# Side-chain swaps in a nanobody against an archaeal ABM domain-containing protein

The nanobody covered a surface of strands, loops and helices on its target, an ABM domain-containing protein from Archaea. Hydrophobic and aromatic side chains made up much of this surface, alongside several charged groups.

Target sequence: MNSVKDSLWLETVVCSARKGVDARLERMLEARQEMRRRTEGCVRAWVSRSMDGQPMFLLQAIYEDQESWHRSAKRVADELDSRDGGIETLLGGPPLVGIFSLDPSNLDLGKA

Starting nanobody: EVQLQESGGGLVQAGGSLRLSCAASGSLSEYAQVGWYRQAPGKQREVVAVISFYIPPFYVDSVKGRFTISRDNAKNTVYLQMNSLKPEDTAVYYCNVGTSDNLGSFEWGKGTLVTVSS

Here is the predicted structure of the unmutated complex.
Amino acid sequence: MNSVKDSLWLETVVCSARKGVDARLERMLEARQEMRRRTEGCVRAWVSRSMDGQPMFLLQAIYEDQESWHRSAKRVADELDSRDGGIETLLGGPPLVGIFSLDPSNLDLGKA
Amino acid sequence: EVQLQESGGGLVQAGGSLRLSCAASGSLSEYAQVGWYRQAPGKQREVVAVISFYIPPFYVDSVKGRFTISRDNAKNTVYLQMNSLKPEDTAVYYCNVGTSDNLGSFEWGKGTLVTVSS
């Protein structure tokens, strides 16, 4: 039975900006997702803003495997967080972070 | 499921330091988020520090610059280094991990008591 080993890895982050810094947080989040998209093993990465106008953001990224997930996190830390201090000083509270299995058939990856 | 066991709590004088450890029964590298929370007598449990792969560590404002969270995936252990301790830091400290099945779902340790005397 194909199970977790055949699954893609979906990382989900929900976070909120402190007052007055939502545009700056959004730009920093997009830079991180761009770095992830350029890193081997990251299938997709994006940022979404809450529909209700609140300074709340959803980040999602899809990875081929666990190693790819960790590789992207390390690259972001080494190349972006070291330069701009990381996003945590802009957050209004702790982020929520989860990692989920994703069946490749739910993601049209150019299947034949 | 993971089981978590905290250690390193105790009695310390204000200005002192303690290092808390949280040993996990399974691989910590599988979890996106690990944290330390605390509960003072008569109060609600509150976040202290959270570490993940996406974001540099988050700290509650009252501990910034004094506390440091870290994880050692090879040892399946999470640490909380607590420096410049204050009486207000007195609490039971809990570690947790965010489970991979649900956003915001956590597994918790049993806690370790930290008492800071003036």

Every structure and change in binding described here was computed, not measured. Numbering is sequential along each chain, not by an antibody scheme, and residues belong to the binder unless assigned to the target.

At the start, CDR1 lay against target Gln66, Trp69 and the strand from Val97 to Ile99. CDR2 reached from the target's Trp69 helix to its Leu91 to Pro95 loop, and CDR3 touched target Leu96 and Val97. Each candidate was made from, and compared with, the best design so far, called the template.

(1) Phe53Ile and Phe58Leu in CDR2, with Asp101Phe in CDR3, sharply decreased predicted affinity. Phe53 had rested against target Trp69, His70 and Ala73, and Phe58 against the Leu91 to Pro95 loop, while Asp101 made little contact. Removing both rings may have cost packing, but the candidate could not be placed reliably.

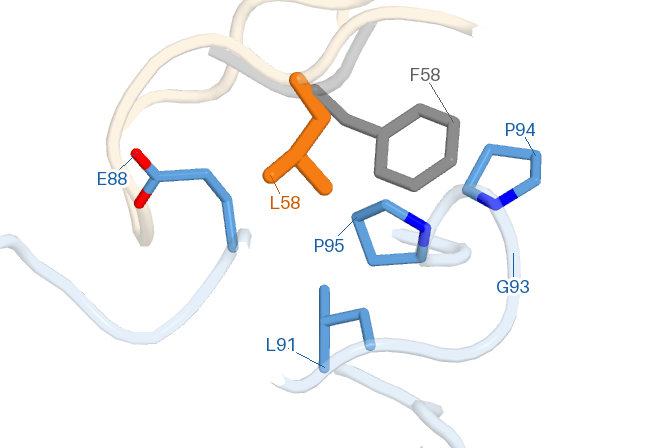
Phe58Leu is overlaid on the template pose near target Leu91, Pro94 and Pro95, with the old side chain gray, the new one orange and target residues blue. The close-ups each come from a single predicted structure, whose polar contacts are dashed; the text goes by what most predictions agree on, which may be fewer bonds.

(2) Ser29Glu in CDR1, with Tyr54Asp and Phe58Trp in CDR2, increased predicted affinity, and this candidate became the template. Tyr54 had packed against target residues including Glu11, Val13 and Arg36; Asp54 instead formed a salt bridge with Arg36, despite the nearby negative charge of Glu11. Trp58 kept the loop contacts and added a hydrogen bond to the backbone of target Gly93, which a phenyl ring cannot make. These gains may have outweighed the loss of Ser29's backbone hydrogen bonds to target Gln66 and His70.

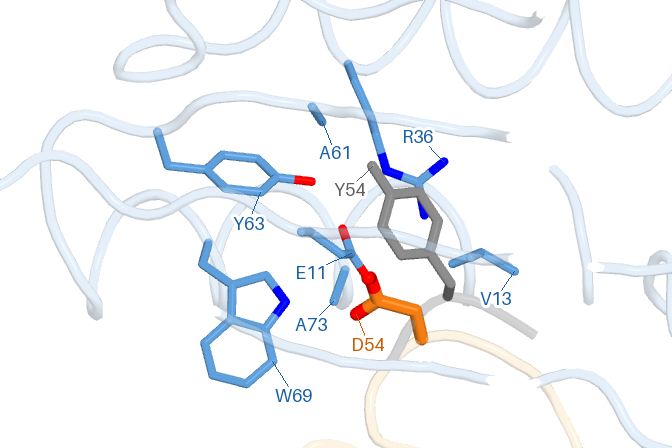
Tyr54Asp is shown with target Glu11, Val13 and Arg36.

(3) Phe53Met with Phe106Glu in CDR3 was strongly disfavored by the calculation. Phe53 had lain against target Trp69 and His70, whereas Phe106 only grazed target Leu96. No dependable pose emerged, though flexible methionine may be a poor substitute for a ring among aromatic neighbors.

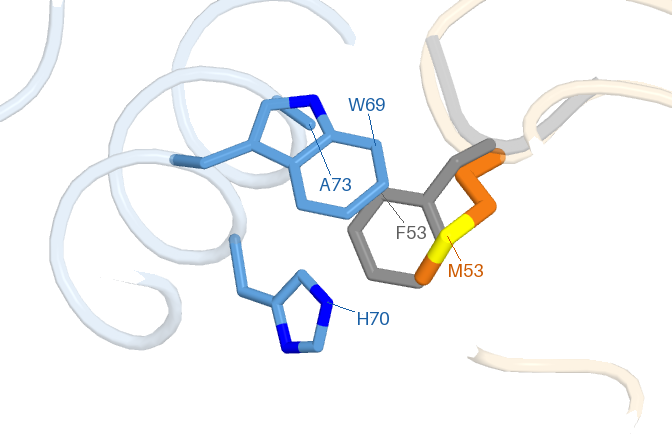
Phe53Met is overlaid on the template pose beside target Trp69, His70 and Ala73.

(4) The CDR2 swaps Ser52Trp, Phe53Leu and Pro56Lys were predicted to destabilize the complex greatly. Ser52 had touched target Val97, Phe53 the Trp69 helix, and Pro56 target Asp81, Gly86 and Glu88. The new contacts were uncertain, but any attraction between lysine and those acids evidently did not rescue the combination.

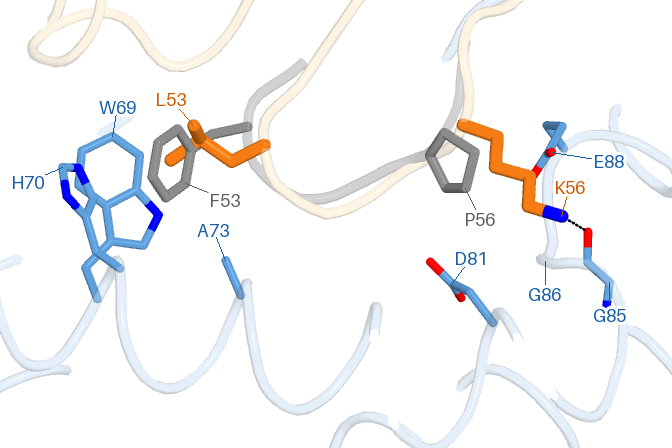
Pro56Lys and Phe53Leu appear with target Trp69, His70, Asp81 and Glu88.

(5) With Glu30Asp in CDR1 and Ser100Leu in CDR3, the nanobody was predicted to bind better, and both swaps were carried forward. Each old residue had only brushed the target. Asp30 now hydrogen-bonded to target Gln66, while Leu100 packed against target Thr12, Leu96, Val97 and Phe100 and formed a backbone-to-backbone hydrogen bond with Val97. Leucine plausibly suited this largely hydrophobic strand surface, although neither swap was tested alone.

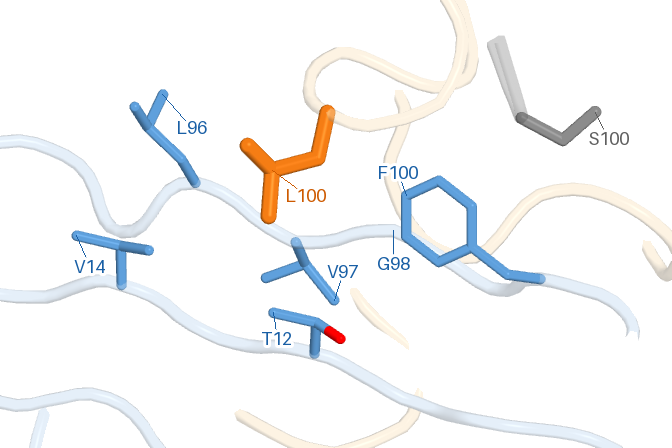
Ser100Leu is shown near target Thr12, Leu96, Val97 and Phe100, with the old binder overlaid on the new pose.

(6) Val50Asp and Ser52Phe, both in CDR2, caused a large decrease in predicted affinity. Val50 had packed against target Pro95, and Ser52 had lightly touched target Val97. A charge beside proline or a bulky ring in place of serine could have been responsible; no reliable pose was available to distinguish them.

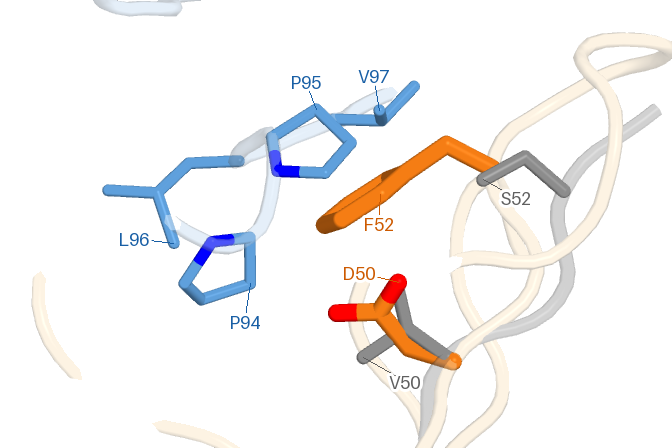
Ser52Phe and Val50Asp are overlaid on the template pose near target Pro95 and Val97.

(7) The candidate carrying Ile55Leu and Pro57Val in CDR2 was predicted to bind worse. Leu55 retained the packing against target Ile87 and Pro95, and position 57 still only skimmed target Glu88. Elsewhere, Asp30 lost its hydrogen bond to target Gln66, but Asp54 and Trp58 gained contacts, leaving no clear explanation.

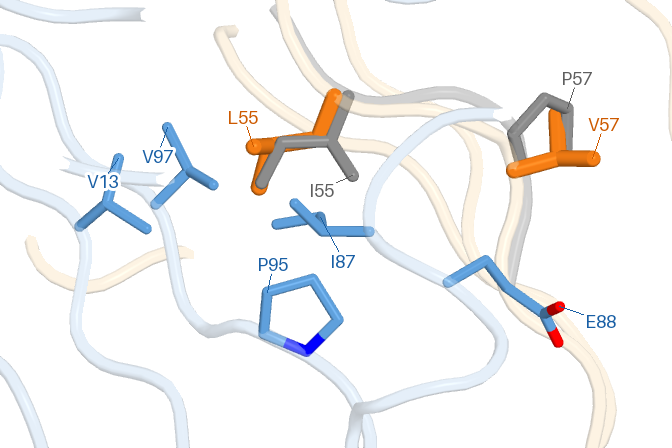
Ile55Leu and Pro57Val appear with target Ile87, Glu88 and Pro95.

(8) Phe53Ala, Trp58Met and Leu100Tyr together were heavily disfavored. The old residues had packed against the target's Trp69 helix, Pro94 loop and Val97 strand, respectively. Disturbing all three patches probably removed too much support, although the new arrangement could not be modelled with confidence.

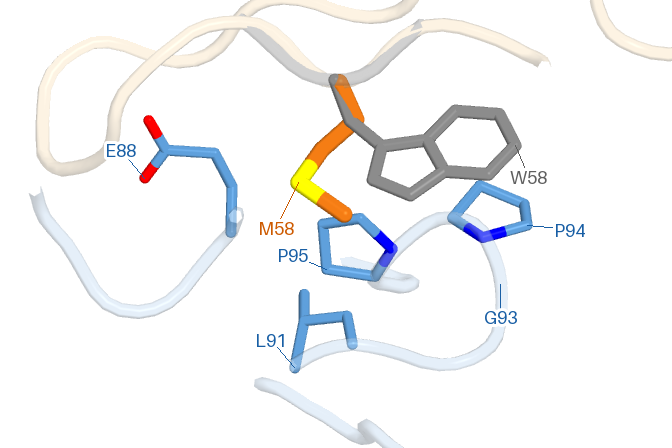
Trp58Met is overlaid on the template pose beside target Gly93, Pro94 and Pro95.

(9) Phe53Pro with Asp101Ser decreased predicted affinity. Pro53 kept target Trp69 but exchanged His70 for Val97. Asp101, which in this template touched target Gly98 and Phe100 and hydrogen-bonded to the backbone of Ile99, gave way to a serine with no lasting contact. CDR1 contacts also shifted, so the cause could not be localized.

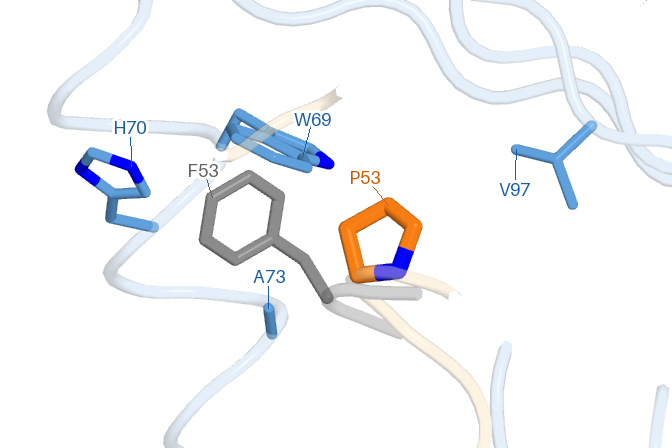
Phe53Pro is shown with target Trp69, His70 and Val97.

(10) Phe53Ile, Asp54Glu and Asp101Pro were predicted to destabilize the complex. Ile53 still met target Trp69 and His70, and Glu54 preserved the salt bridge to target Arg36, although it now pressed against the like-charged Glu11. Pro101 made no steady contact, and Leu100 lost its backbone hydrogen bond with target Val97, suggesting a looser hold on the strand.

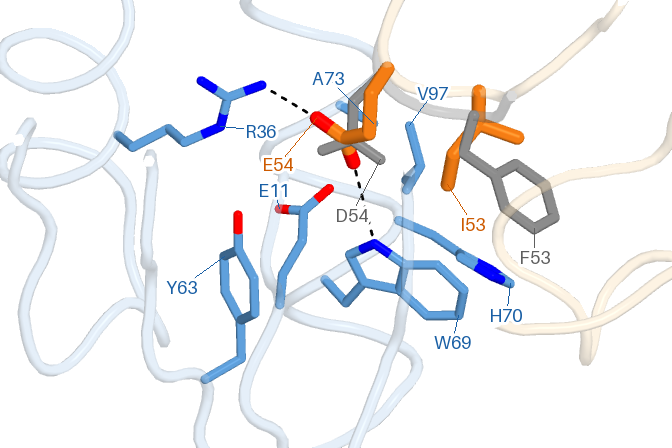
Asp54Glu and Phe53Ile appear with target Glu11, Arg36, Trp69 and His70.

(11) After Ser52Asn, Asp54Tyr and Asp101Glu, predicted affinity fell steeply. Glu101 reproduced the aspartate's contacts, and Asn52, like serine, hardly touched the target. Tyr54 kept target Ala73 but lost the Arg36 salt bridge, while Phe53 parted from target Trp69. Those losses offered a plausible explanation.

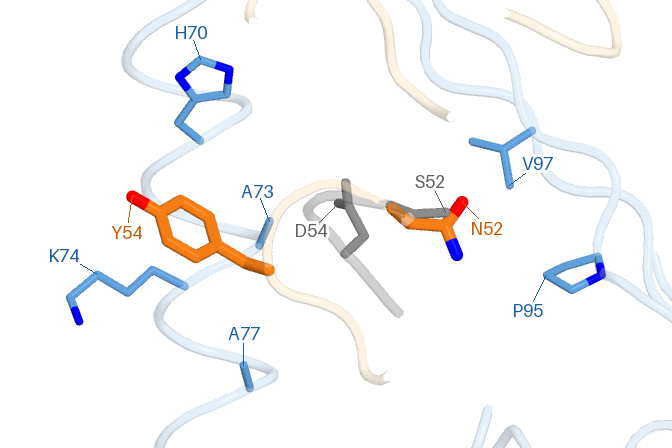
Asp54Tyr and Ser52Asn are shown near target Ala73, Pro95 and Val97, with the old binder overlaid on the new pose.

(12) Phe53Asp and Asp101Val gave a candidate predicted to bind far worse. Asp53 hydrogen-bonded to target His70 but gave up the ring's packing against Trp69 and His70, and Val101 lost the aspartate's strand contacts. The new polar bond apparently could not compensate.

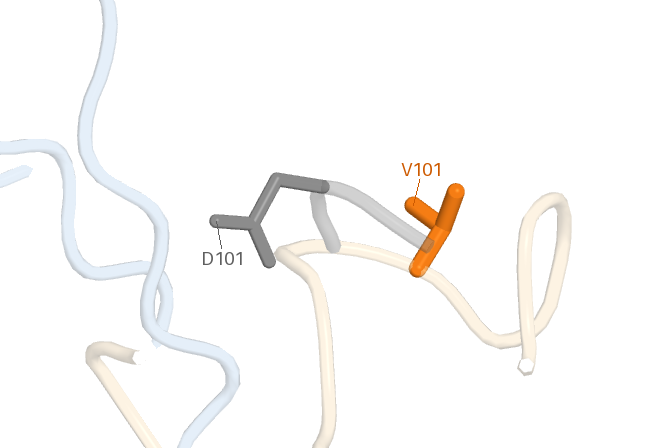
Asp101Val is shown with the old binder overlaid on the new pose and no target residue close enough to draw.

(13) Ala32Ile and Gln33Thr in CDR1 were favored by the calculation and entered the template. Ile32 lost alanine's packing against target Trp69 and Val97 to Ile99, and Thr33 lost glutamine's hydrogen bond to the backbone of target Pro95. However, Tyr31 gained packing against target Trp9 and Trp69, and Asp30 a hydrogen bond to target His70. The benefit may therefore have been indirect, arising from a repositioned CDR1.

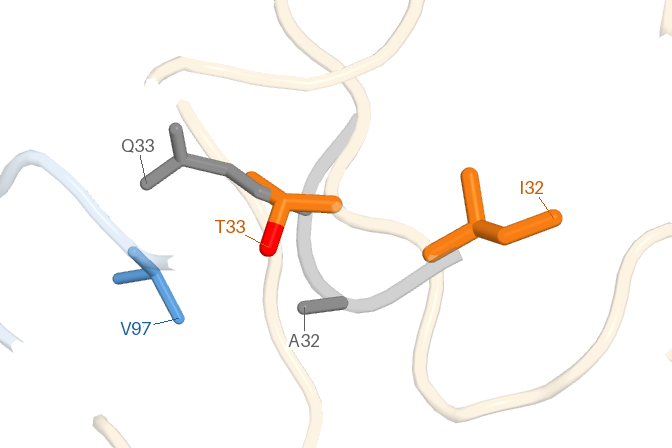
Ala32Ile and Gln33Thr are shown near target Val97, with the old binder overlaid on the new pose.

(14) Leu28Ile in CDR1 with Ser52Ile was predicted to destabilize the complex severely. Leu28 had made no stable contact, and Ser52 had only grazed target Val97. These sparse contacts did not explain the result, and the candidate's own pose was unresolved.

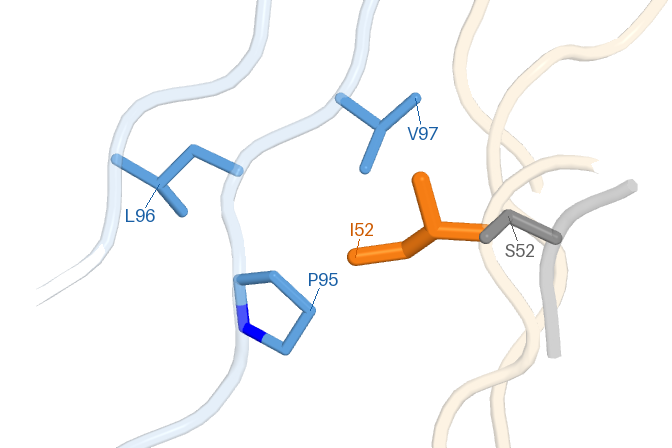
Ser52Ile is overlaid on the template pose near target Pro95, Leu96 and Val97.

(15) Pairing Tyr31Phe with Ser52Ile greatly decreased predicted affinity. Tyr31 had packed against target Trp9, Trp69 and Ile99, and phenylalanine removed only its hydroxyl. No trustworthy pose was obtained, but the recurrence of Ser52Ile cast suspicion on added bulk near target Val97.

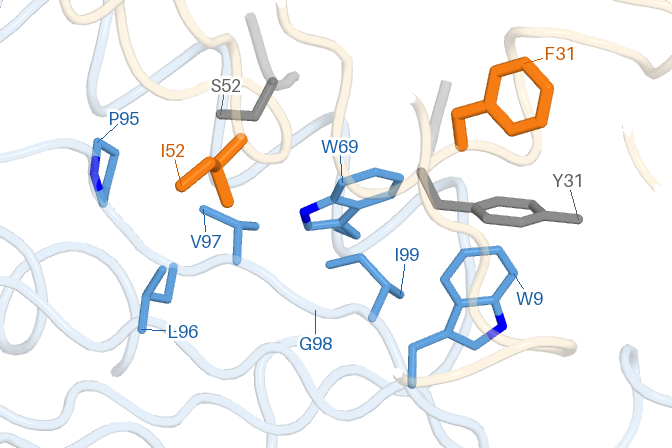
Tyr31Phe and Ser52Ile are overlaid on the template pose near target Trp9, Trp69, Val97 and Ile99.

(16) Ser52Ile, Pro56Thr and Pro57Lys were strongly disfavored. Pro56 had rested against target Glu88, which Pro57 scarcely reached, and the new contacts could not be assigned. Losing both rigid prolines may have loosened CDR2, in addition to any crowding at position 52.

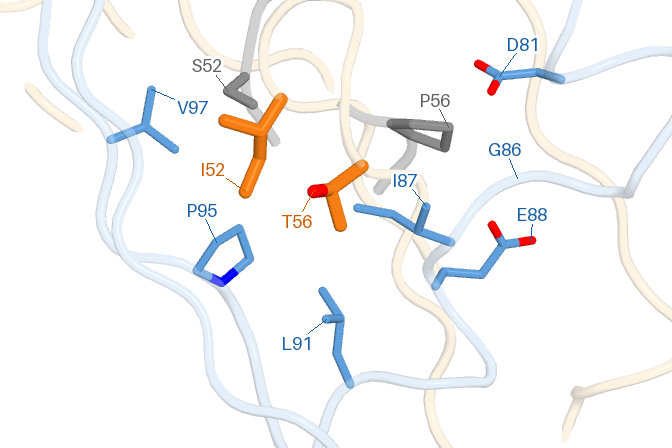
Pro56Thr and Ser52Ile appear with target Asp81, Glu88, Pro95 and Val97.

The best design was candidate 13, which carried Ser29Glu, Glu30Asp, Ala32Ile, Gln33Thr, Tyr54Asp, Phe58Trp and Ser100Leu. It was predicted to bind far better than the starting nanobody, with moderate confidence in the modelled interface.

Final nanobody: EVQLQESGGGLVQAGGSLRLSCAASGSLEDYITVGWYRQAPGKQREVVAVISFDIPPWYVDSVKGRFTISRDNAKNTVYLQMNSLKPEDTAVYYCNVGTLDNLGSFEWGKGTLVTVSS

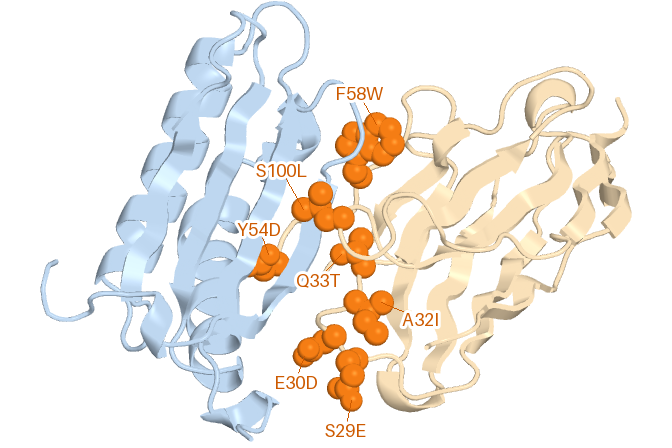
The final complex is shown with the target pale blue, the binder pale orange and side chains that differ from the start as orange spheres.

Overall, the predictions favored aromatic and hydrophobic packing across the site: Tyr31 and Phe53 around target Trp69, Ile55 against target Ile87 and Pro95, Trp58 on the target's Leu91 to Pro95 loop, and Leu100 along its Val97 strand. Trp58 and Leu100 also hydrogen-bonded to the target backbone. Short acidic side chains supplied further polar contacts, Asp54 with target Arg36 and Asp30 with target Gln66 and His70. Isoleucine and threonine at positions 32 and 33 were favored as a pair despite making little direct contact.

The calculation disfavored every candidate that enlarged Ser52, replaced Phe53 or removed Pro56 or Pro57. The same held for replacing Asp54 or Asp101, although the latter was not among the final design's main contacts. Because swaps always came in combination, these position-by-position preferences remain inferences. They point to a small residue at 52, a phenyl ring at 53 and an aspartate at 54, with the hold on the target's loop and strand kept intact.